# Reading a Nanobody Interface on MinC

## The starting design and how it sits

The target is the septum site-determining protein MinC from Limosilactobacillus, possibly a single domain of it. MinC is best known for helping bacteria place their division septum correctly.

Target sequence: MKLKDFLETDNFYTLTNSAKLLYLYLNAYKDKDNLVYCSKLIANMTSTTYKEFNELKDNNLIKFDEYSVPVEIVEGCN

The binder is a nanobody, a single antibody domain that meets its target mainly through three loops, CDR1, CDR2 and CDR3. It is numbered here simply from first residue to last.

Starting binder sequence: QVQLQESGGGSVQPGGSLTLSCAASGYDFSLAPFGWFRQAPGKENEGVAAIGLNSSLTTYADSVKGRFTISRDNAKDTVYLRMNSLKPEDTAIYYCASFLYDIEEGGISTYWGQGTQVTVSS

Here is the predicted structure of the unmutated complex.
Amino acid sequence: MKLKDFLETDNFYTLTNSAKLLYLYLNAYKDKDNLVYCSKLIANMTSTTYKEFNELKDNNLIKFDEYSVPVEIVEGCN
Amino acid sequence: QVQLQESGGGSVQPGGSLTLSCAASGYDFSLAPFGWFRQAPGKENEGVAAIGLNSSLTTYADSVKGRFTISRDNAKDTVYLRMNSLKPEDTAIYYCASFLYDIEEGGISTYWGQGTQVTVSS
Repeated sequence: MKLKDFLETDNFYTLTNSAKLLYLYLNAYKDKDNLVYCSKLIANMTSTTYKEFNELKDNNLIKFDEYSVPVEIVEGCN
Repeated sequence: QVQLQESGGGSVQPGGSLTLSCAASGYDFSLAPFGWFRQAPGKENEGVAAIGLNSSLTTYADSVKGRFTISRDNAKDTVYLRMNSLKPEDTAIYYCASFLYDIEEGGISTYWGQGTQVTVSS
């Protein structure tokens, strides 16, 4: 899915601004399997916490467990 | 070929110190963030510390904050993990990982070292 089309999806459009920023950073750092191992570094870069990660998880955009890595992006965009 | 080689593991008593090193080769070291990860027997892989391209951009697991310090030396292509005040709970195999853009894959690829054992026991 192209980034432009994704930005207009209900799942993304209705996110808080912090969660939008977090998702875009996670998407940029994902590997070929949609996995992000450096997710804590990204949280630092975006000034986000478990609140934003849980928001993304509750919207089925990521799979997240605060005690382990990696974070998985459900579909991703390019 | 990208290679990561950990060293500096070993056995220490509680309260002891170790410094792990991760030597990287086969790519431009300065272009990738790095992380240290650990896996204890029967546990999932845990992110311990990570460092961005800017050496001031660091993060730590809550369980190691104030005790462990990650650093990088771009001139030596090496990432370090200084571990102080070691506890039995820190016993694990420690892995270095690099998060490098891979042209053939068209995205980030994670490259792992072979691991180095850290054992903390009385």

Every structure here is a model, and whether a swap strengthens, weakens or preserves binding is a computed judgement, not a laboratory result.

In the starting pose, CDR2 lies on a target helix. The binder's Ala50, Leu57 and Thr59 pack against the target's Leu41, with Leu57 also reaching Met45 and Thr59 reaching Lys40, while the backbone of Thr58 hydrogen-bonds to Asn44. CDR3 covers a neighboring stretch: Phe99 packs on Tyr37 and Cys38, Thr110 on Tyr37, and Ile108 on Tyr29. The binder's framework adds Phe37 and Trp112 against Tyr37, and Phe37 and Asn45 against Val69. Framework Glu44 hydrogen-bonds to Ser68 but sits near Asp65, which carries the same negative charge. This design is the first current lead.

## Phe99 and the Leu57 side of CDR2

The first variant combines G52L, F99Y and T110G. In the binder, Gly52 only grazes the target's Leu41, Phe99 packs on Tyr37 and Cys38, and Thr110 rests on Tyr37. The variant is predicted to bind more weakly, so the current lead stays. The model finds no dependable arrangement, leaving no new contacts to read. One plausible factor is T110G, since glycine has no side chain to lay against Tyr37.

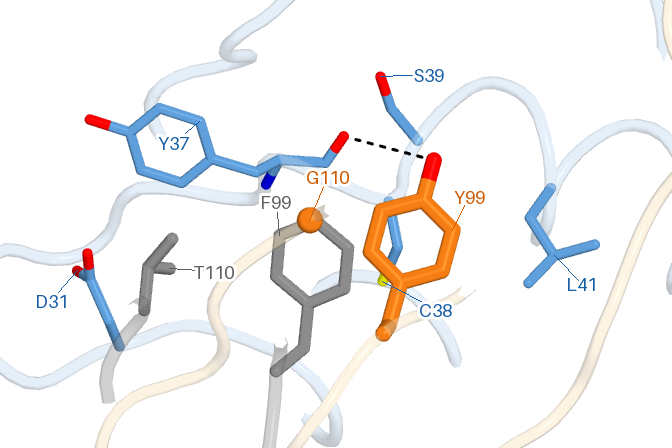
Close-up of F99Y and T110G near target residues Tyr37 and Cys38, with the old side chains gray, the new ones orange and the target blue. These views use one predicted model apiece and draw its polar contacts as dashes; the discussion ignores those that don't recur across predictions.

The next variant carries L57R, T59K and I108V. Leu57 packs on Leu41 and Met45, Thr59 on Lys40 and Leu41, and Ile108 on Tyr29. The swaps are predicted to be harmful together, and the current lead is kept. Again the modelled complex is too uncertain to interpret. Two added positive charges probably suit this surface poorly, with Lys40 already positive and Leu41 and Met45 greasy.

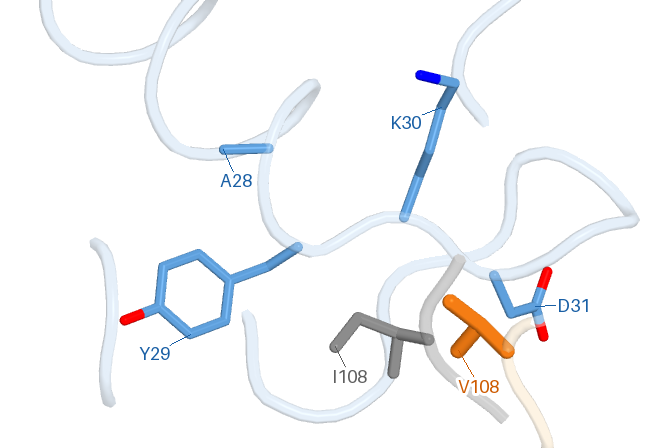
Close-up of I108V near target residues Tyr29, Lys30 and Asp31, laid onto the earlier design's pose.

Four swaps come next: A50S, I51N, L57K and F99L. Ala50 and Leu57 pack on Leu41, which Ile51 merely brushes; Leu57 also meets Met45, and Phe99 covers Tyr37 and Cys38. By the model, this variant is less likely to bind, and nothing is carried forward. Its position on the target cannot be trusted. The likely trouble is polarity, as three CDR2 residues near greasy Leu41 become more polar at once.

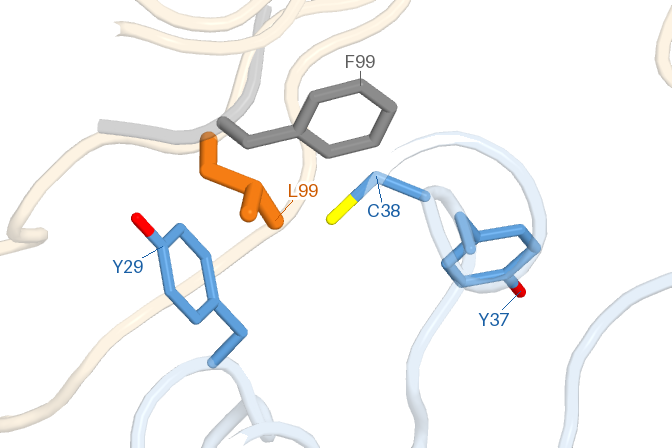
Close-up of F99L near target residues Tyr29, Tyr37 and Cys38, laid onto the earlier design's pose.

L57I, T59N, F99M and I108V follow. The residues they replace touch Leu41 and Met45, Lys40 and Leu41, Tyr37 and Cys38, and Tyr29, in that order. The result is a predicted loss, and the current lead does not change. No reliable contacts emerge. Methionine is still greasy, but it lacks the aromatic ring that Phe99 offers Tyr37, which may matter here.

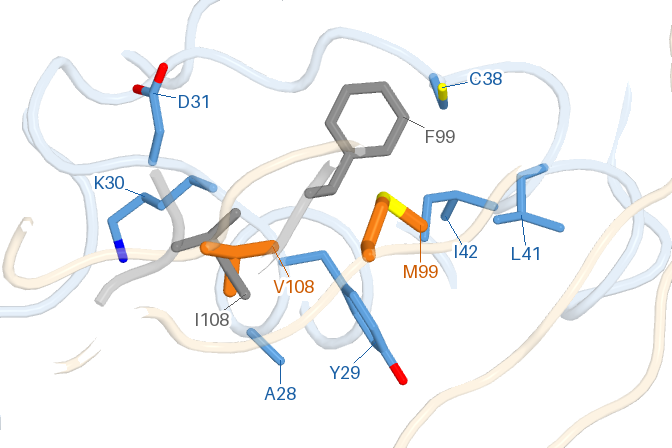
Close-up of I108V and F99M near target residues Tyr29, Asp31 and Cys38.

## From CDR1 across CDR2

This variant reaches into CDR1 with L31K and A32L, and adds L57I in CDR2 and E105D in CDR3. Neither Leu31 nor Ala32 holds a steady target contact; Leu57 packs on Leu41 and Met45, and Glu105 grazes Lys32. It is predicted to bind more weakly, so the current lead remains. The new complex is not modelled with confidence, and the old contacts do not explain the loss: only Leu57 had a firm hold, and isoleucine is just as greasy.

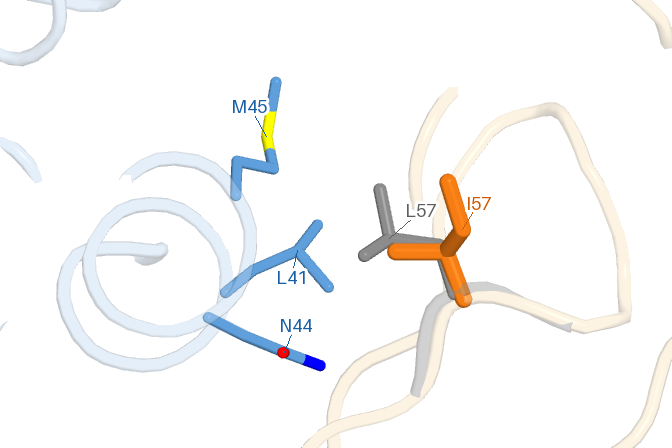
Close-up of L57I near target residues Leu41, Asn44 and Met45, laid onto the earlier design's pose.

A smaller set pairs L57F with F99V. Leu57 serves Leu41 and Met45, while Phe99 serves Tyr37 and Cys38. Together the swaps are predicted to be harmful, and the current lead holds its place. The model commits to no clear pose. Size offers a tentative reason, since one side chain grows and the other shrinks, upsetting the fit at both ends.

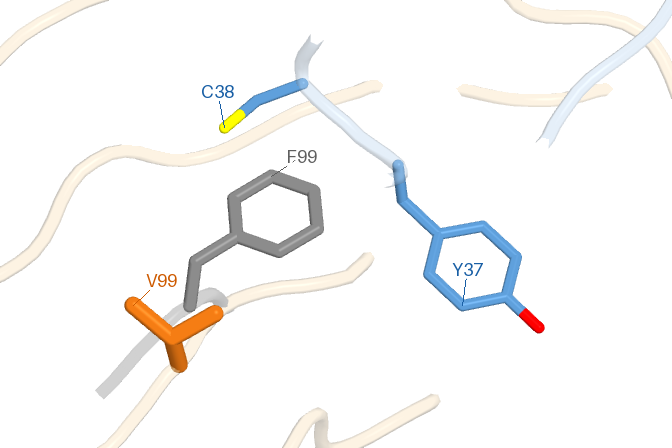
Close-up of F99V near target residues Tyr37 and Cys38, laid onto the earlier design's pose.

Next are A50Q, T58A and F99R. Ala50 packs on Leu41, Thr58 offers a backbone hydrogen bond to Asn44, and Phe99 packs on Tyr37 and Cys38. This variant is less likely to bind, by the model, and is set aside. Its contacts cannot be assigned. F99R is the harshest change on paper, putting a positive charge where a greasy ring had been.

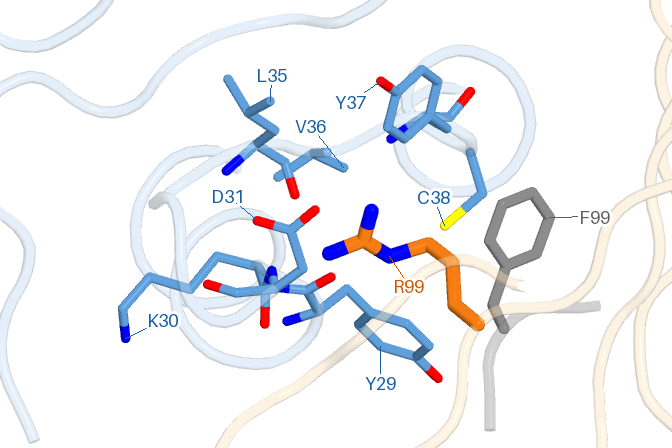
Close-up of F99R near target residues Tyr37, Cys38 and Lys30, laid onto the earlier design's pose.

I51L, G52A and F99Y make a gentler-looking trio. Ile51 and Gly52 both just graze Leu41, and Phe99 makes its usual contact with Tyr37 and Cys38. Even so, a predicted loss follows, and the current lead stays. The modelled placement is unsure once more. Tyrosine keeps the ring but adds a polar hydroxyl, which may be unwelcome among the greasy contacts of Phe99.

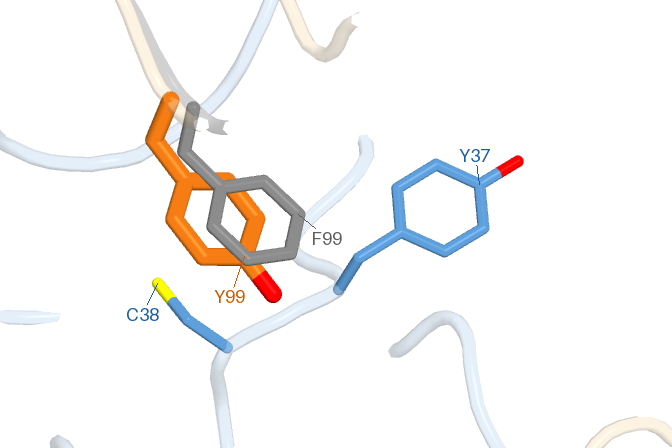
Close-up of F99Y near target residues Tyr37 and Cys38.

## The Lys40 edge and the CDR3 tip

The following variant has T58L, T59W, E105D and I108R. Thr58 bonds to Asn44 through its backbone, Thr59 packs on Lys40 and Leu41, Glu105 grazes Lys32, and Ile108 packs on Tyr29. As a set, the swaps are predicted to be harmless, with binding about level, and the current lead is retained. Leu58 keeps the backbone bond and Trp59 keeps both packing partners. Asp105 loses the light touch on Lys32, Arg108 packs on Tyr29 and Lys30 and pairs backbone to backbone with Lys32, and Thr110 gains a hydrogen bond to Asp31. Arg108's positive charge beside Lys30 may offset some of what is gained.

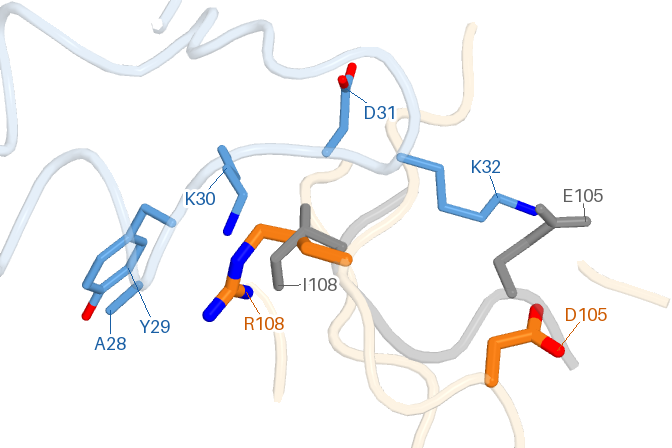
Close-up of I108R and E105D near target residues Tyr29, Lys30 and Lys32.

L57I and F99L are then tried as a pair. Leu57 packs on Leu41 and Met45, and Phe99 on Tyr37 and Cys38. The pair is predicted to bind more weakly than the current lead, which is kept. No trustworthy pose results. Both replacements are greasy, so greasiness alone seems not to be enough; the missing aromatic ring at 99 is one possible reason.

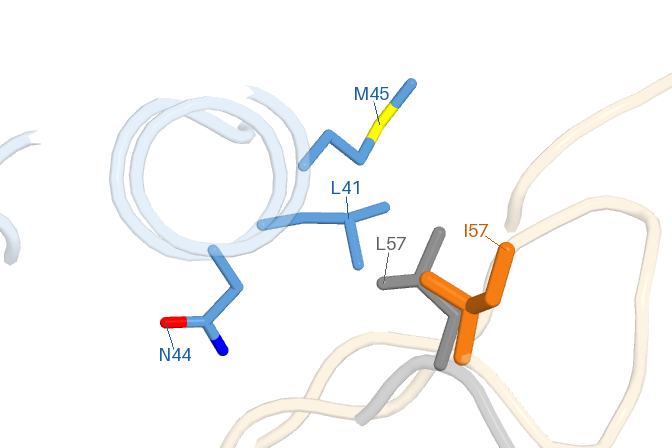
Close-up of L57I near target residues Leu41, Asn44 and Met45.

G52V, L57W, T58M and F99V come together next. Gly52 brushes Leu41, Leu57 packs on Leu41 and Met45, Thr58 has its backbone bond to Asn44, and Phe99 covers Tyr37 and Cys38. The combination is predicted to be harmful, and the current lead continues. The interface cannot be read from the model. Crowding is a fair guess, with three CDR2 side chains growing at once.

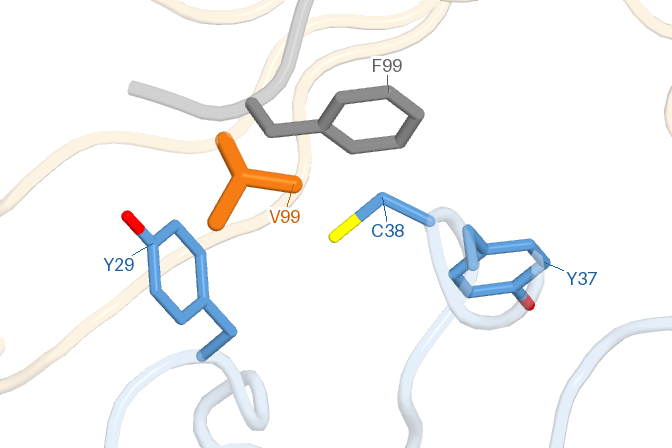
Close-up of F99V near target residues Tyr29, Tyr37 and Cys38.

T59A and E105D form the next variant. Thr59 packs on Lys40 and Leu41, and Glu105 grazes Lys32. Here the model gives a large predicted gain, and the variant becomes the current lead. Ala59 still packs on Lys40 and Leu41, Asp105 has no steady contact, Ala50 now also reaches Cys38, and Thr110 hydrogen-bonds to Asp31. Alanine may simply sit more easily against Leu41, being small and without threonine's hydroxyl. The contacts do not fully account for so large a change, nor do they separate the two swaps.

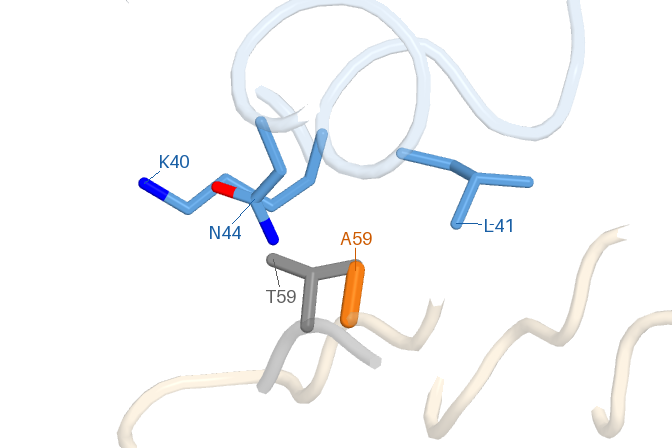
Close-up of T59A near target residues Lys40, Leu41 and Asn44.

## Residue 108 beside Tyr29

In the current lead, Ile108 packs on Tyr29 and Asp31 and pairs backbone to backbone with Lys32. The new variant carries I51M and I108Y; Ile51 still only brushes Leu41. It is predicted to bind more weakly and is not carried forward. Met51 brushes Leu41 as before, while Tyr108 keeps Tyr29 but moves its backbone pairing to Lys30. Phe37 and Asn45 gain contacts with Val69, and Glu44 gains one with Ser68, yet Gly47 loses its backbone bond to Ser68, Ala50 loses Cys38 and Thr110 loses Asp31. With contacts traded both ways, the cause stays unclear.

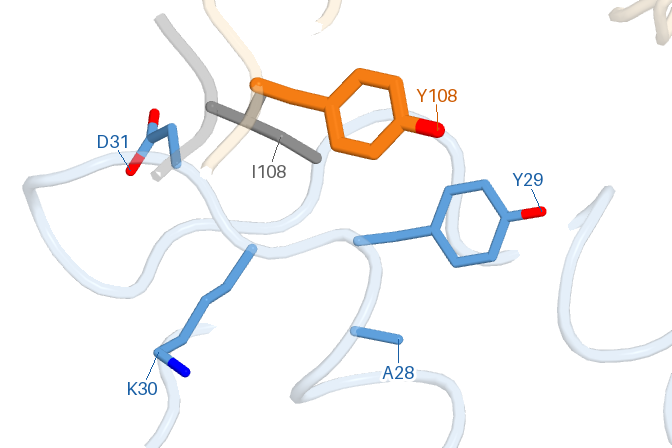
Close-up of I108Y near target residues Tyr29, Lys30 and Asp31.

P33Y, A50L, L57R and D105S are next. Pro33 in CDR1 grazes Tyr29, Ala50 packs on Cys38 and Leu41, Leu57 packs on Met45, and Asp105 touches nothing steadily. A large predicted loss results, and the current lead stands. Tyr33 does pack on Tyr29, but Leu50 keeps only Leu41, Arg57 and Ser105 make no steady contact, and Thr110 loses both Asp31 and Tyr37. Charged Arg57 is probably a poor stand-in for a greasy residue facing Met45.

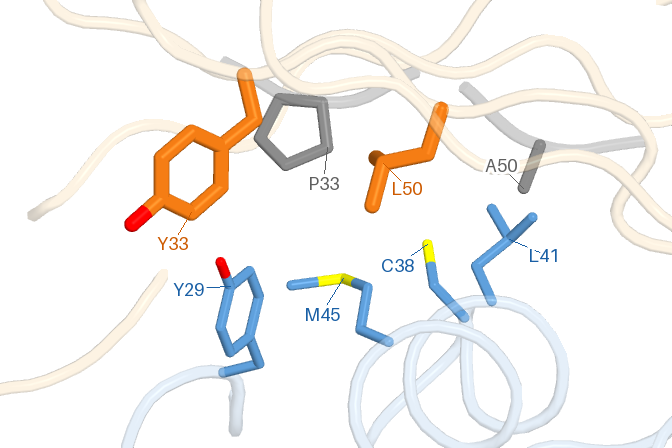
Close-up of A50L and P33Y near target residues Tyr29, Cys38 and Leu41.

The following variant joins G52A, S55G, D105E and I108F. Gly52 grazes Leu41, Ser55 and Asp105 have no steady contact, and Ile108 meets Tyr29, Asp31 and Lys32 as described. It is less likely to bind, by the model, so the current lead is unchanged. Ala52 still grazes Leu41, Gly55 touches nothing, and Glu105 brushes Lys32. Phe108 packs on Ala28 and Tyr29 and pairs its backbone with Lys30, while Thr110 loses Asp31. That lost bond may contribute, but four swaps at once leave the cause open.

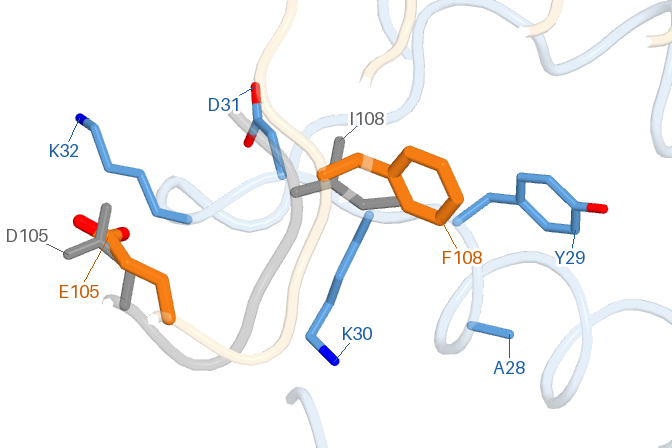
Close-up of I108F and D105E near target residues Ala28, Tyr29 and Lys32.

A59T restores an earlier residue, alongside L100V, I108V and S109K. Ala59 packs on Lys40 and Leu41, Ile108 on Tyr29 and Asp31 with its backbone bond to Lys32, and Leu100 and Ser109 are idle. The swaps are predicted to be strongly harmful, and the current lead is kept. The model offers no dependable complex. Lys109 may be part of the problem, adding positive charge to a loop that already faces Lys32.

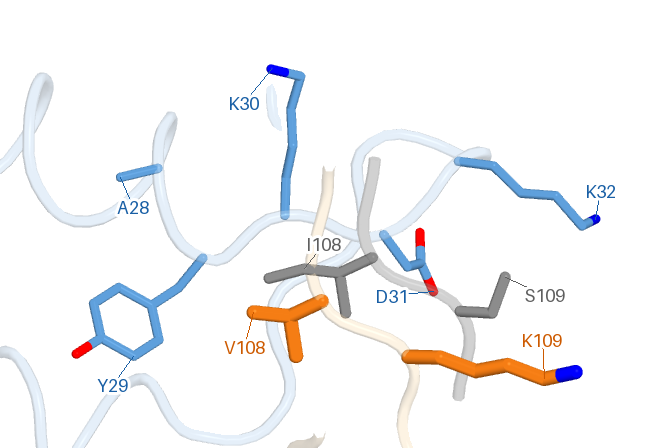
Close-up of I108V and S109K near target residues Tyr29, Asp31 and Lys32.

## Positions 33 and 50, and the CDR3 tip again

Now P33I, A50D and I108F are combined. Pro33 grazes Tyr29, Ala50 packs on Cys38 and Leu41, and Ile108 has its contacts with Tyr29, Asp31 and Lys32. The variant is predicted to bind more tightly and becomes the current lead. Ile33 packs on Tyr29 and Leu41. Asp50 keeps its neighbors and adds side-chain hydrogen bonds to the backbone of Lys40 and Leu41. Phe108 packs on Tyr29 and pairs with the backbone of Lys30; Phe37 and Asn45 gain Val69 and Glu44 gains Ser68, while Gly47 loses Ser68 and Thr110 loses Asp31. Asp50's new bonds, beside positive Lys40, are a likely help, though no single swap is isolated.

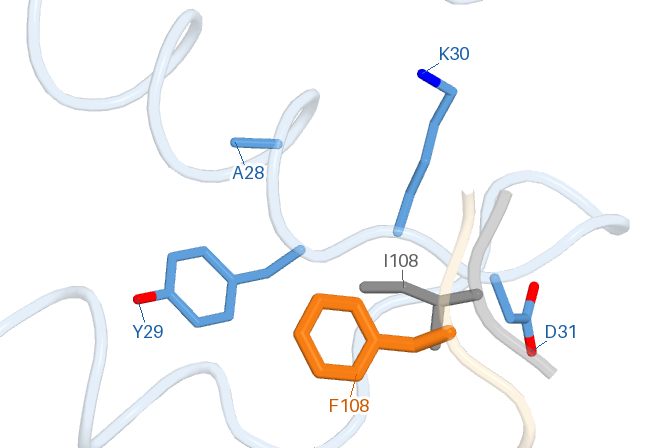
Close-up of I108F near target residues Tyr29, Lys30 and Asp31.

D50Y and F108K revisit two of those positions. Asp50 packs on Cys38 and Leu41 and bonds to the backbone of Lys40 and Leu41; Phe108 packs on Tyr29 and pairs with Lys30. The model predicts a large loss, and the current lead stays. Tyr50 packs on Cys38, Lys40 and Leu41 but without the hydrogen bonds. Lys108 bonds through its side chain to the backbone of Ala28, still packs on Tyr29, and pairs with Lys32. Thr110 regains Asp31, whereas Asn45 loses its backbone bond to Val69 and Ala61 loses Lys40. Removing a negative charge beside Lys40 plausibly hurts.

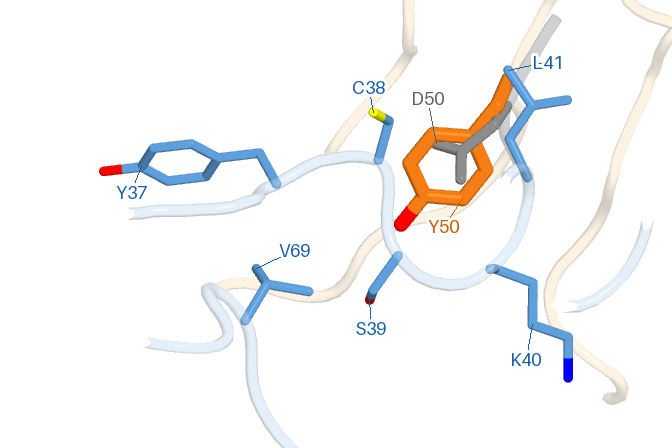
Close-up of D50Y near target residues Cys38, Lys40 and Leu41.

The next variant brings F34L, S56D, T58N and G107H. Phe34 and Ser56 have no steady contact, Thr58 holds Asn44 through its backbone, and Gly107 grazes Lys30. This is a predicted gain, and the variant takes over as the current lead. Asn58 keeps the backbone bond, His107 packs on Asp31 and Lys32, Leu34 and Asp56 remain without contacts, and Ala59 loses Leu41 but not Lys40. His107 gives the loop a side chain where glycine had none, a probable but unproven source of the gain.

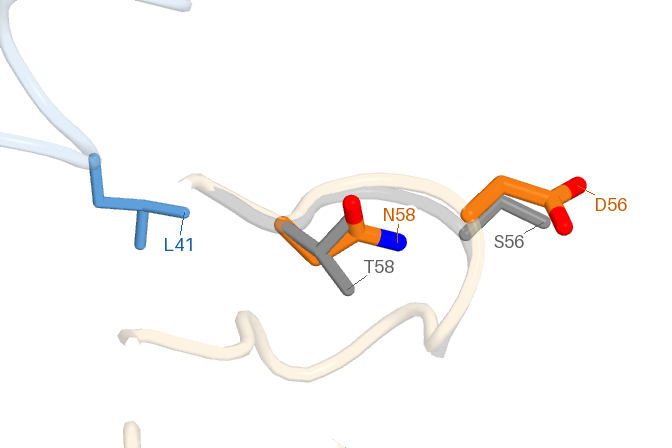
Close-up of T58N and S56D near target residue Leu41.

## The whole interface

That last variant is the overall best, and its predicted gain over the starting design is large.

Final binder sequence: QVQLQESGGGSVQPGGSLTLSCAASGYDFSLAILGWFRQAPGKENEGVADIGLNSDLNAYADSVKGRFTISRDNAKDTVYLRMNSLKPEDTAIYYCASFLYDIEDGHFSTYWGQGTQVTVSS

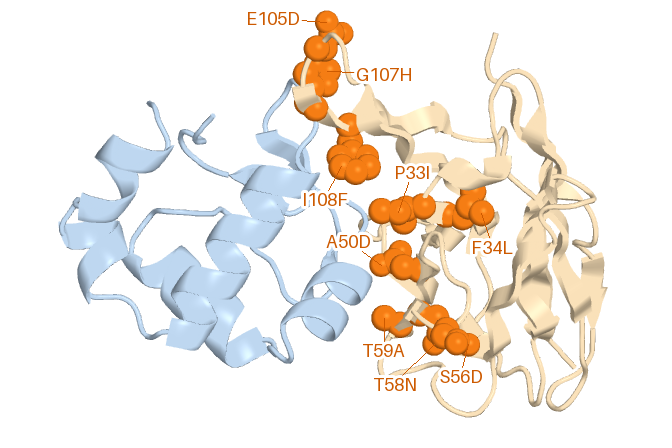
The whole final complex, with the target pale blue, the binder pale orange and the side chains that differ from the start shown as orange spheres.

## What this target wants from a binder

The predictions favor a greasy, aromatic anchor at position 99, against Tyr37 and Cys38. Tyrosine, leucine, methionine, valine and arginine all appear there only in weaker variants, though always with other swaps. Leucine at 57, facing Leu41 and Met45, has a similar record: isoleucine, phenylalanine, tryptophan, lysine and arginine never accompany a gain.

At position 50, the model favors a small, negatively charged side chain that can bond to the backbone at Lys40 and Leu41; serine, glutamine, leucine and tyrosine all sit in losing sets. Position 59 seems to want something small, such as alanine, although tryptophan was tolerated once. Position 58 works through its backbone, so its side chain looks freer: leucine and asparagine both keep the bond to Asn44.

Near Tyr29, isoleucine at 33 and phenylalanine at 108 belong to the best design, but phenylalanine at 108 also appears in a weaker one, so its value depends on its partners or remains uncertain. Histidine at 107 is promising against Asp31 and Lys32. The framework contacts of Phe37, Asn45 and Trp112 were never altered, so their importance is untested.

What to avoid, on these predictions, is extra positive charge near Lys30, Lys32 and Lys40, where no variant adding lysine or arginine improves on its lead. Enlarging Gly52, which lies close to Leu41, also never coincides with a gain. Because nearly every result comes from several swaps together, these are leanings to test one at a time, not settled rules.